# Mutational Analysis of a Nanobody Against a Nocardia Deazaflavin-Dependent Oxidoreductase

The target is a nitroreductase family deazaflavin-dependent oxidoreductase from Nocardia, possibly a single domain of it.

Target sequence: MEPGGRGPTARAPRVAGRAPGLAVVVHRGRSSGRRYRTPVTVFARDGVYRVALTYGREVDWLKNILAAGEFELEINGRTETVRAPVVRHDPKASWAPPGVRQALSALGAEFYVEAPRA

The starting binder is a nanobody of 119 residues, and both chains are numbered sequentially from the first residue shown.

Starting binder sequence: QVQLQESGGGLVQSGGSLRLSCAASRNASFIFYLGWYRQAPGNQRELVASIFDFRRINYVDSVKGRFTISRDIAENTVYLQMNSLNPEDTAVYYCKGLVINDYGGSSYWGKGTQVTVSS

Predicted starting complex, target first:
């Protein structure tokens, strides 16, 4: 992925063992079938993963995982298959932890994607 | 307790360059947003550049093309590369970071680092 850096294999570093954390969404292009790796900030709480759609809903990684109905998530030094991603609308970002919700609200980031944790 | 620490300030001649760093203490979880601010004597602290999440970057007009914000995720550090400095850039520079942990996110200010640009 050229935008966002020249990361080869971008496994989340050991420092990302904190939650919420750095993660990588591994997804496949809908037309090309090529494998892409997109870094995201994942919020893991109450049995689900959530990712704020800070770039909006028209990004390729989101479209790819919705089309596939599943994706691999590289998080905390492991890889997990995650299924059934769903986009949710929350204009006030009430899903997000305190502090984060105010920042997302100020940014106008009203959508997020969530999926159950394995 | 989470601490943000700026470094890289100093005295530089007009036209020169400096690179500022803002590093979180190793107790800190993840910096989700970081803004660089500056405060010249007699002025209010003002935003200069910010990075939100991984790539949503904003600059004020007076530094566009001269300053570049970047991020080292592995070191949990954000940089401000300042080129073509002029005396009007003289200020104490502060980082303000939204740091996320298991309990939520909180914003913290660094202690500041002095940048002095001589003519």
């Amino acid at each position: 992925m050229e935008p966002g850096g020249r990361g080869p294999t971008a496994r989340a570093p050991r420092v990302a063992g904190r939650a919420p954390g750095l993660a990588v969404v591994v997804h496949r292009g809908r037309s090309s079938g090529r494998r892409y790796r997109t870094p995201v900030t994942v919020f893991a709480r109450d049995g689900v993963y959530r990712v704020a759609l800070t770039y909006g809903r028209e990004v390729d990684w989101l479209k790819n995982i919705l089309a596939a109905g599943e994706f691999e998530l590289e998080i905390n030094g492991r890889t997990e298959t995650v299924r059934a991603p769903v986009v949710r609308h929350d204009p006030k970002a009430s899903w997000a932890p305190p502090g984060v919700r105010q920042a997302l609200s100020a940014l106008g980031a009203e959508f997020y994607v969530e999926a159950p944790r394995a | 307790q989470v601490q943000l620490q700026e470094s890289g300030g100093g005295l530089v001649q007009s036209g020169g360059s400096l690179r500022l760093s803002c590093a979180a203490s190793r107790n800190a979880s993840f910096i989700f947003y970081l803004g660089w601010y500056r405060q010249a004597p007699g002025n209010q602290r003002e935003l200069v550049a910010s990075i939100f999440d991984f790539r949503r970057i904003n600059y004020v007009d007076s530094v566009k093309g001269r300053f570049t914000i970047s991020r080292d995720i592995a070191e949990n550090t954000v940089y401000l590369q300042m080129n073509s400095l002029n005396p009007e850039d003289t200020a104490v520079y502060y980082c303000k970071g939204l740091v996320i942990n298991d309990y939520g996110g909180s914003s913290y200010w660094g202690k500041g680092t002095q940048v002095t640009v001589s003519s």

All structures and binding outcomes below are computed by a structure prediction model; none is measured.

## 1. L98K

The first mutation replaces Leu98, in the binder's CDR3, with lysine. In the starting design, which serves as the first running best, this leucine makes nonpolar contact with the target's Gly99, at the start of a helix.

L98K is predicted to leave the binder's hold on the target looser than in the running best, which stays unchanged. The model finds no placement of the mutant that it trusts, so no new contacts can be described for Lys98. A plausible reason is charge: lysine must give up water to sit against Gly99, where the leucine had no acidic partner to offer it.

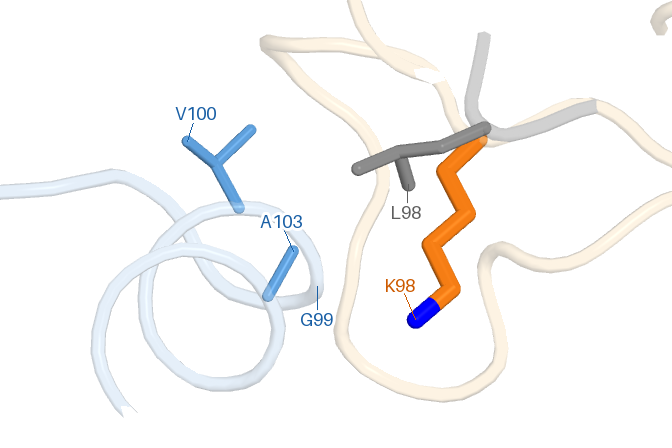
Close-up of L98K laid onto the earlier design's pose, with the old side chain in gray, the new one in orange and the target's Gly99, Val100 and Ala103 in blue. In every panel, a dashed line is a polar contact in that particular model; only those that persist from model to model count as bonds in the text.

## 2. R56K

Arg56 lies in the binder's CDR2. Its side chain hydrogen-bonds to the backbone of the target's Thr54, its own backbone hydrogen-bonds to Tyr55, and it packs against Leu107. The mutation to lysine keeps the positive charge and much of the length.

For the R56K mutant, the predicted binding affinity holds about steady, and the running best is retained. Lys56 rests on the target's Tyr55 and Leu107, but both hydrogen bonds are gone. The likely reason for the near-equal result is that lysine is still long enough to cover these two residues.

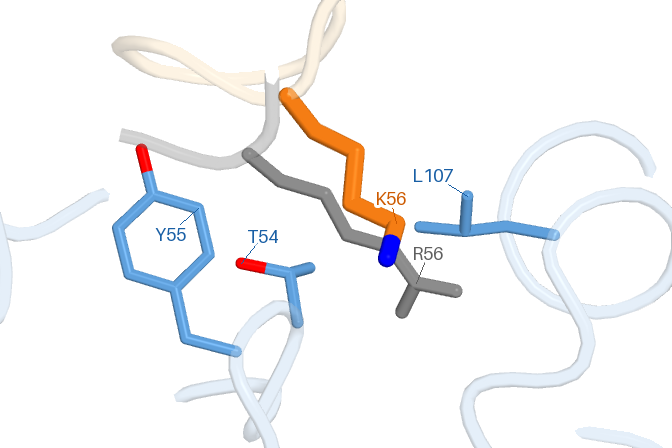
Close-up of R56K with the target's Thr54, Tyr55 and Leu107.

## 3. F52V

Phe52, also in CDR2, spreads its aromatic ring over the target's Thr54, Ala103, Leu104 and Leu107. Valine is nonpolar too, but much smaller and without a ring.

Computed scoring of F52V against the target places it above the running best, so this mutant is carried forward. The binder shifts in its modelled pose, and Val52 keeps only the contact with Leu107. Fewer contacts at this position do not explain a gain; perhaps the smaller side chain lets the binder settle differently, but that remains a guess.

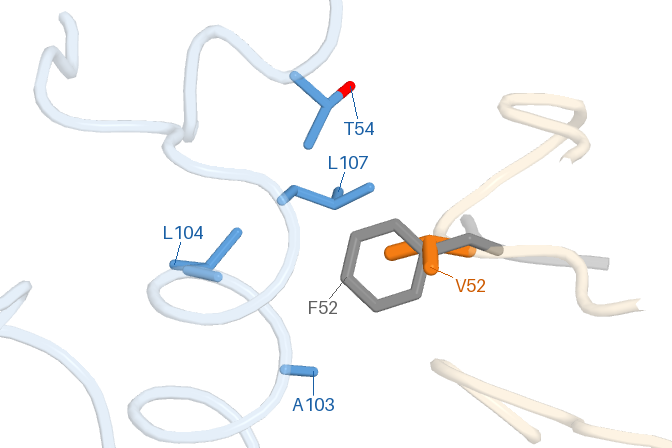
Close-up of F52V with the target's Thr54, Ala103, Leu104 and Leu107.

## 4. G104R + S107Y

Two CDR3 mutations are made together. Gly104 has only a slight contact with the target's Pro97, and Ser107 has no lasting contact. Arginine brings length and positive charge to the first position; tyrosine brings an aromatic ring to the second.

The predicted effect of G104R + S107Y on binding is favorable, and the pair joins the running best. After a shift in pose, Arg104 packs on the target's Pro98, while Tyr107 makes only light contact with Ala103. Elsewhere in CDR3, Ile100 gains contact with Val100, and Tyr103 packs on Arg45 and hydrogen-bonds through its side chain to the backbone of Trp95. The added side-chain surface may help, but the two mutations cannot be credited separately.

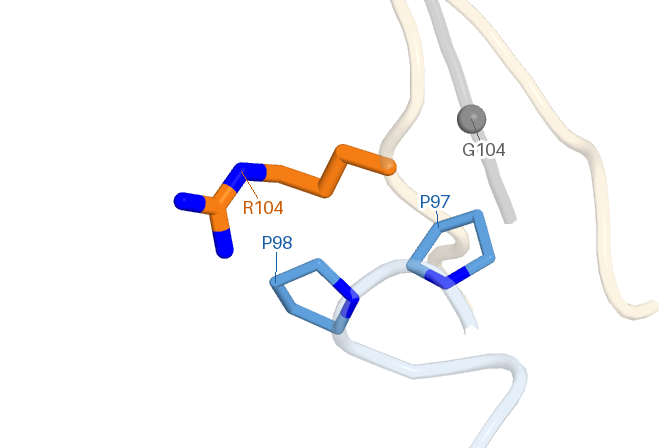
Close-up of G104R, from the G104R + S107Y mutant, with the target's Pro97 and Pro98.

## 5. Y103D

Tyr103, in CDR3, packs on the target's Phe43, Arg45 and Pro97, and its side chain hydrogen-bonds to the backbone of Trp95. The mutation to aspartate swaps a large aromatic side chain for a short, negatively charged one.

Set against the running best, the Y103D mutant is predicted to be a weaker binder of the target, and it is set aside. Asp103 does form a salt bridge with the target's Arg45, though the pose shifts. The likely lesson is that one pairing of opposite charges does not repay the loss of the ring's broad contact.

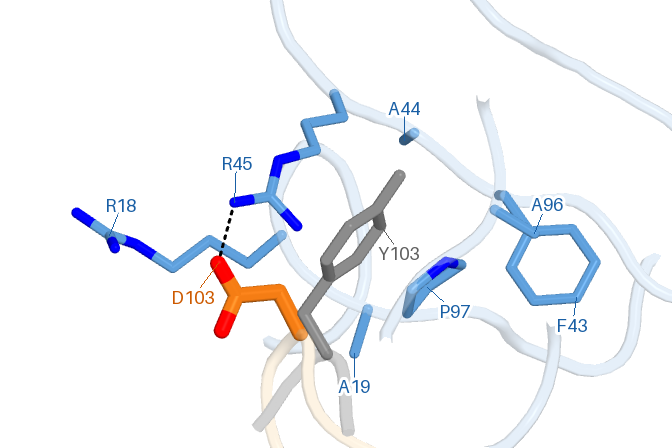
Close-up of Y103D with the target's Arg18, Ala19, Phe43, Ala44, Arg45, Ala96 and Pro97.

## 6. Y103L

The same tyrosine, with the same contacts to Phe43, Arg45, Pro97 and the backbone of Trp95, is now mutated to leucine. This keeps a nonpolar side chain but removes both the ring and the hydroxyl.

Y103L is predicted to leave the binder's hold on the target looser than in the running best, which does not change. Leu103 packs on the target's Ala44 instead of the tyrosine's former partners. Greasy character alone is probably not enough here, since leucine offers less surface than an aromatic ring.

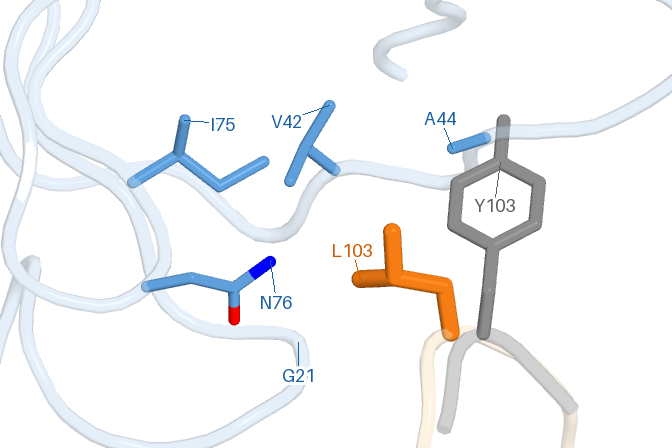
Close-up of Y103L, with the old binder laid onto the new pose, and the target's Gly21, Val42, Ala44, Ile75 and Asn76.

## 7. R104M

Arg104, in CDR3, packs on the target's Pro98. Methionine is also long and flexible but has no charge, so this mutation asks whether the contact depends on the positive group.

For the R104M mutant, the predicted binding affinity stays about the same, and the running best is kept. Met104 still packs on Pro98, and the neighboring Tyr103 gains contact with the target's Ala96. The inference is that the stretch of side chain lying against the proline matters more than the charge at its end.

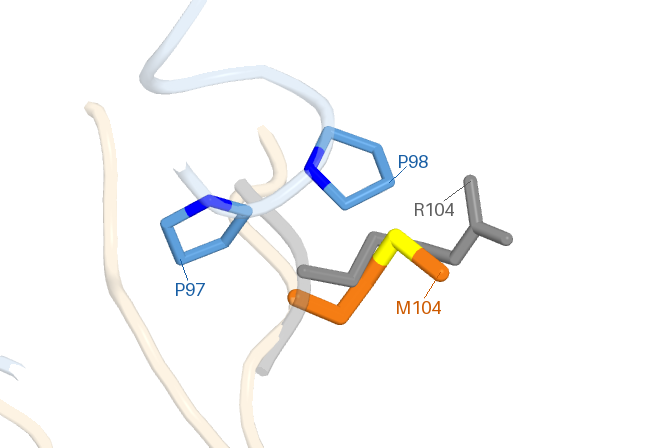
Close-up of R104M with the target's Pro97 and Pro98.

## 8. R104Y + Y107E

Both CDR3 positions change together again. Arg104 packs on the target's Pro98, and Tyr107 lightly touches Ala103. The mutations put an aromatic ring at position 104 and a negative charge at position 107.

Computed scoring of R104Y + Y107E against the target places it below the running best, so it is not adopted. Tyr104 has only a faint contact with Pro97, and Glu107 finds no lasting partner. The pose shifts: Phe30 gains a backbone-to-backbone hydrogen bond with the target's Pro20, but Tyr103 loses its packing on Pro97 and its hydrogen bond to the backbone of Trp95. Those losses may account for the decline, though neither mutation can be blamed alone.

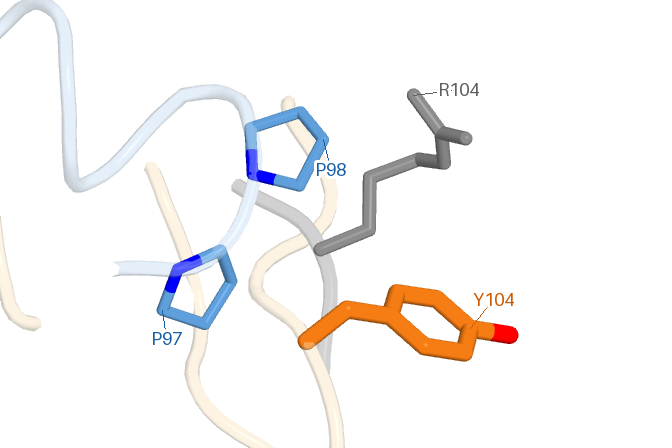
Close-up of R104Y, from the R104Y + Y107E mutant, with the target's Pro97 and Pro98.

## 9. Y103V

Tyr103 is mutated once more, to valine, which is nonpolar, compact and ringless. The tyrosine in the running best still packs on the target's Phe43, Arg45 and Pro97 and hydrogen-bonds to the backbone of Trp95.

The predicted effect of Y103V on binding is detrimental, and the running best stands. Val103 only grazes the target's Pro97 and Pro98, and Phe32 in CDR1 loses its contact with Phe43. Valine is probably too small to replace the tyrosine's surface.

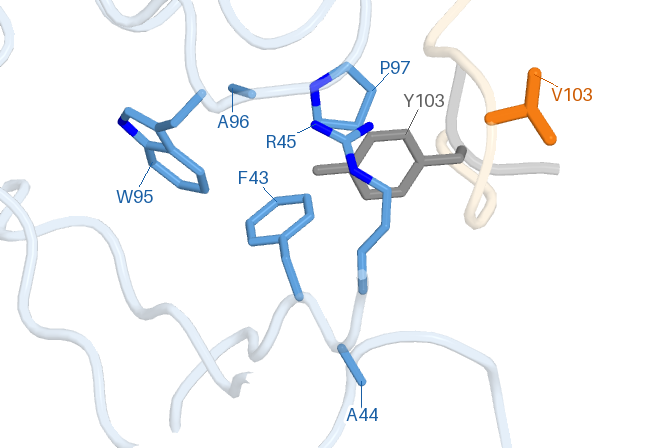
Close-up of Y103V with the target's Phe43, Ala44, Arg45, Trp95, Ala96 and Pro97.

## 10. R55D

Arg55, in CDR2, packs on the target's Tyr55, and its backbone hydrogen-bonds to the same residue. Aspartate reverses the charge and shortens the side chain.

Set against the running best, the R55D mutant is predicted to be a stronger binder of the target, and it becomes the new running best. Asp55 keeps the packing and the backbone hydrogen bond and adds a hydrogen bond from its side chain to Tyr55. That extra polar contact is a likely contributor. Nearby, Arg56 gains packing on Thr54, while Phe30 loses its packing on Thr41.

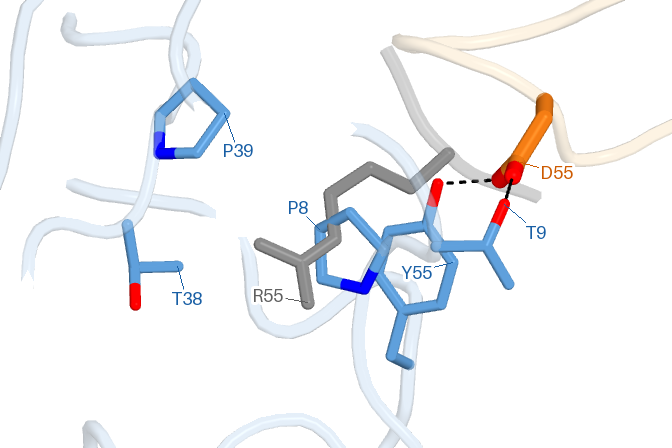
Close-up of R55D with the target's Pro8, Thr9, Thr38, Pro39 and Tyr55.

## 11. L98E

The work returns to Leu98 in CDR3, which in the running best packs on the target's Gly99 and Val100. Glutamate places a negative charge against these two nonpolar residues.

L98E is predicted to leave the binder's hold on the target far looser than in the running best, which is unchanged. As with lysine at this position, the model settles on no pose it trusts, so no contacts can be assigned to Glu98. A charged group of either sign probably pays too much to leave water here.

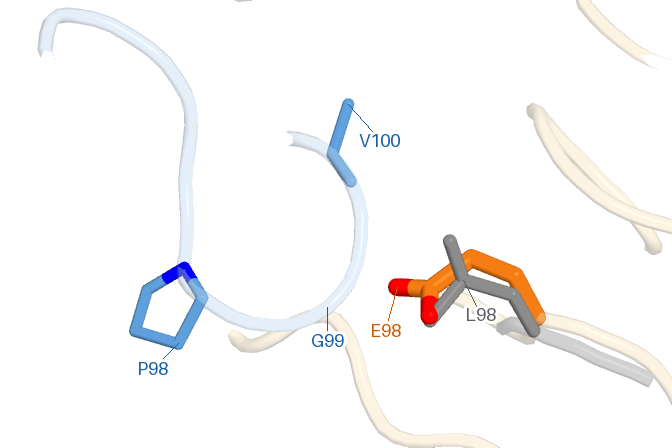
Close-up of L98E laid onto the earlier design's pose, with the target's Pro98, Gly99 and Val100.

## 12. V52G

Val52, the CDR2 residue introduced earlier, packs on the target's Leu107. Mutation to glycine removes the side chain altogether.

For the V52G mutant, the predicted binding affinity declines sharply, and valine stays in the running best. No trustworthy pose emerges, so the new contacts are unknown. The likely reason is that glycine has nothing to place against Leu107, and its flexibility may also loosen the loop. Valine's advantage over phenylalanine therefore does not mean that smaller is always better.

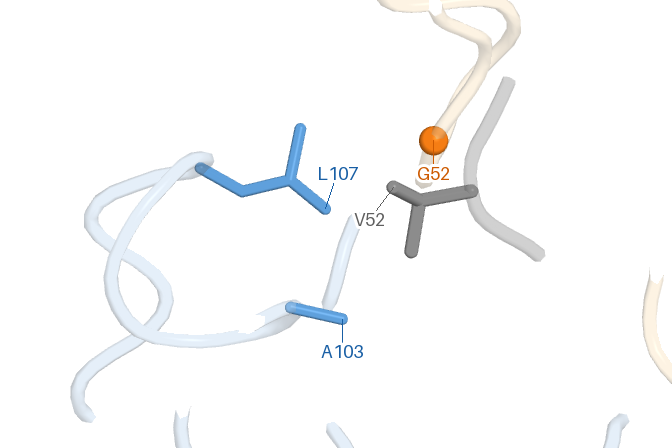
Close-up of V52G laid onto the earlier design's pose, with the target's Ala103 and Leu107.

## 13. L98S

Leu98, still packing on the target's Gly99 and Val100, is mutated to serine. Serine is small and polar like part of a charged residue's character, but it carries no charge.

Computed scoring of L98S against the target places it far above the running best, which it replaces. Ser98 stays against Gly99 and hydrogen-bonds through its side chain to that residue's backbone. A small side chain that can make this bond without the cost of a charge is a plausible reason. Other contacts move as well: Phe30 and Phe54 gain packing on Thr41 and Ile73 on Val15, while Ile100 loses Val100 and Tyr103 loses its hydrogen bond to the backbone of Trp95.

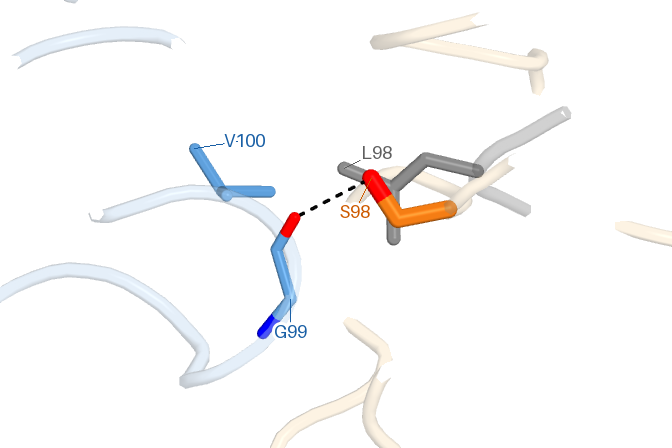
Close-up of L98S with the target's Gly99 and Val100.

## 14. Y103F

In the running best, Tyr103 packs on the target's Arg45, Ala96 and Pro97. Phenylalanine keeps the ring and drops only the hydroxyl.

The predicted effect of Y103F on binding is roughly neutral, and the tyrosine is retained. Phe103 holds all three contacts and adds Phe43. Tyr107 gains packing on Gln102, while Ile73 loses Val15. The ring appears to do most of the work, as the hydroxyl was making no hydrogen bond to the target in the running best.

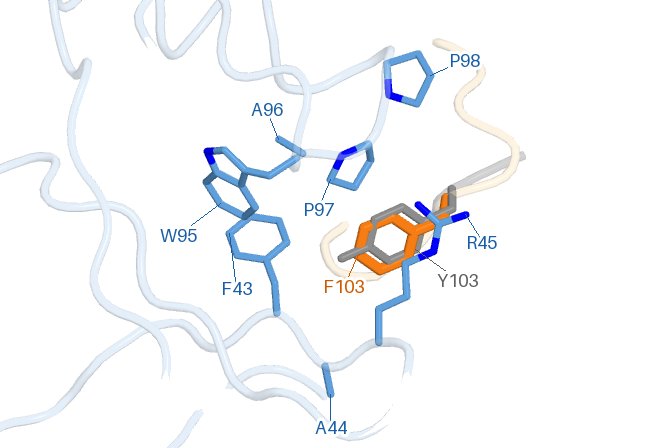
Close-up of Y103F with the target's Phe43, Ala44, Arg45, Trp95, Ala96, Pro97 and Pro98.

## 15. N101Y

Asn101, in CDR3, hydrogen-bonds through its side chain to the backbone of the target's Val42 and Ala44, and packs on Phe43. Tyrosine is larger and aromatic but can still form hydrogen bonds.

Set against the running best, the N101Y mutant is predicted to be a roughly equivalent binder of the target, and asparagine stays. Tyr101 keeps the hydrogen bond to Val42 and the contact with Phe43, loses the bond to Ala44, and gains packing on Gly21. The added ring surface may offset the lost bond. Tyr107 also gains Gln102, while Ile73 loses Val15 and Ile100 loses Val42.

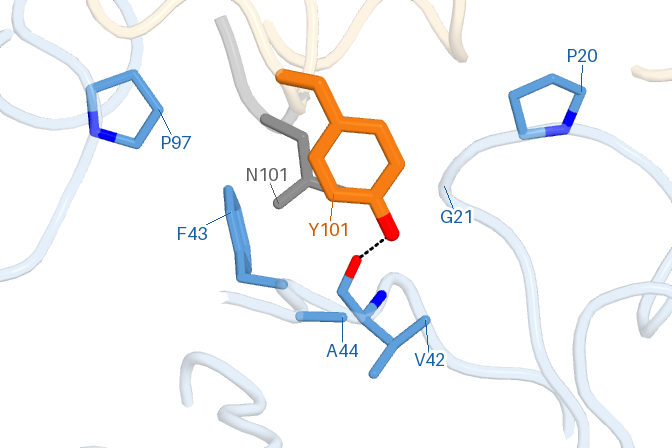
Close-up of N101Y with the target's Pro20, Gly21, Val42, Phe43, Ala44 and Pro97.

## 16. F30L

Phe30, in CDR1, packs on the target's Leu22 and Thr41, and its backbone hydrogen-bonds to the backbone of Pro20. Leucine remains nonpolar but lacks the ring.

F30L is predicted to leave the binder's hold on the target looser than in the running best, so phenylalanine is kept. The pose shifts, and Leu30 makes only light contact with the target's Ala19, Pro20, Leu22 and Thr41. Phe54 loses Thr41, Ile100 loses Val42, and Asn101 loses its hydrogen bond to the backbone of Val42. Leucine probably covers too little of this patch to hold the loop in place.

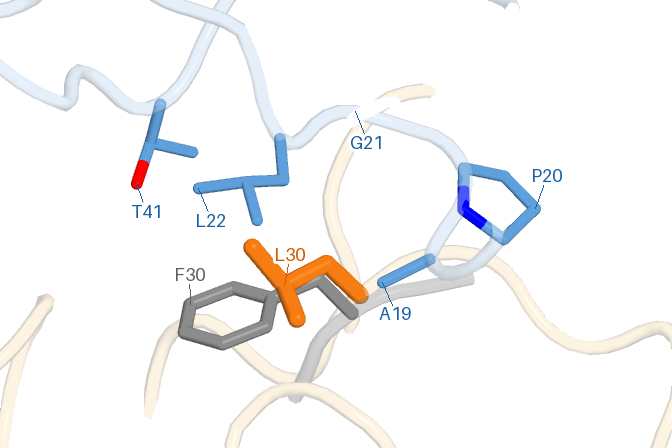
Close-up of F30L with the target's Ala19, Pro20, Gly21, Leu22 and Thr41.

## 17. R56G + G105Q

Arg56 in CDR2 hydrogen-bonds through its side chain to the backbone of the target's Thr54 and packs on Tyr55 and Leu107. Gly105 in CDR3 lightly touches Pro98 and Gly99. The paired mutations strip the first position of its side chain and add a long polar one at the second.

For the R56G + G105Q mutant, the predicted binding affinity declines, and the running best is unchanged. Neither new residue holds a lasting contact. Asp55 loses its backbone hydrogen bond to Tyr55, and Ile73 loses Val15. Losing the arginine's contacts is a likely factor, but the share due to G105Q is unknown.

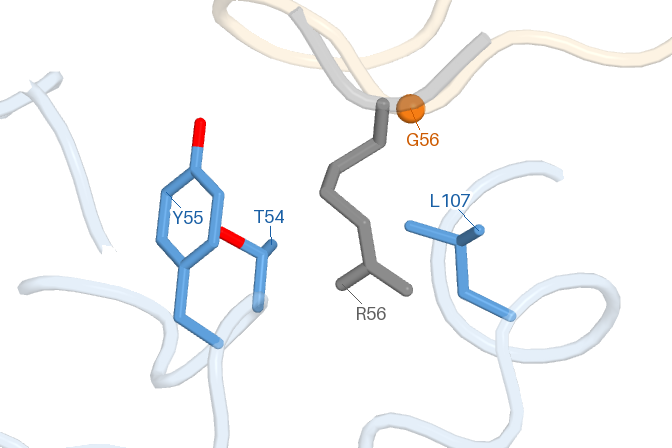
Close-up of R56G, from the R56G + G105Q mutant, with the target's Thr54, Tyr55 and Leu107.

## 18. R56Q

Here Arg56 changes alone, from the same contacts with Thr54, Tyr55 and Leu107. Glutamine can still hydrogen-bond, but it is shorter and uncharged.

Computed scoring of R56Q against the target places it far below the running best, and the mutation is rejected. The binder adopts a different pose, in which Gln56 has no lasting contact with the target. The shorter side chain may fail to anchor this edge of CDR2, although the contacts do not show why the whole pose moves.

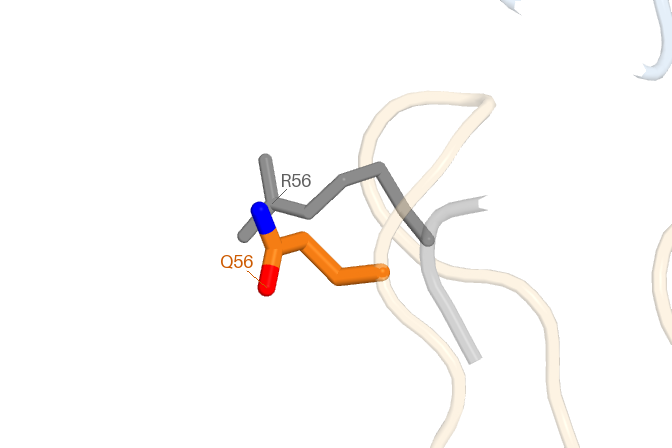
Close-up of R56Q, with the old binder laid onto the new pose and no target residue close enough to be drawn.

## Final design

The best design overall is the L98S mutant, which also carries F52V, G104R, S107Y and R55D. It is predicted to bind far better than the starting design, and its modelled interface is confident.

Final binder sequence: QVQLQESGGGLVQSGGSLRLSCAASRNASFIFYLGWYRQAPGNQRELVASIVDFDRINYVDSVKGRFTISRDIAENTVYLQMNSLNPEDTAVYYCKGSVINDYRGSYYWGKGTQVTVSS

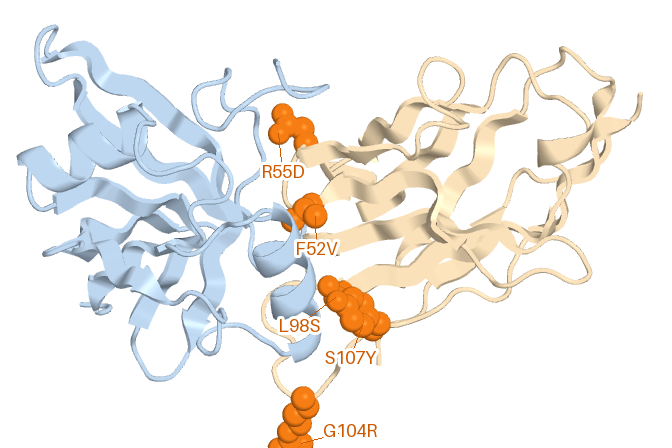
The whole final complex, with the target in pale blue, the binder in pale orange and the side chains that differ from the start as orange spheres.

## What this target wants from a binder

The predictions favor aromatic side chains at two positions. Phe30 covers the target's Leu22 and Thr41, and leucine does worse there. At position 103, tyrosine and phenylalanine perform about equally beside Arg45, Ala96 and Pro97, whereas leucine, valine and aspartate all fall short, the last despite a salt bridge.

Position 98 favors a small, uncharged polar residue: serine beside Gly99 is predicted to outdo leucine, and both lysine and glutamate are best avoided. Position 52 favors the mid-sized valine near Leu107, over bulkier phenylalanine and especially over glycine. At position 55, aspartate is preferred to arginine and hydrogen-bonds to Tyr55.

Position 56 favors a long, positively charged side chain reaching Tyr55 and Leu107. Lysine matched arginine in the starting design, but glutamine is predicted to be far worse in the later one; glycine also loses, though it was tested only alongside G105Q. Position 101 tolerates asparagine or tyrosine near Val42 and Phe43.

Advice for positions 104 and 107 is less certain. Arginine and tyrosine improved the prediction as a pair, and methionine can replace the arginine at little cost. Tyrosine at 104 with glutamate at 107 is disfavored, but which of the two does the harm is unresolved.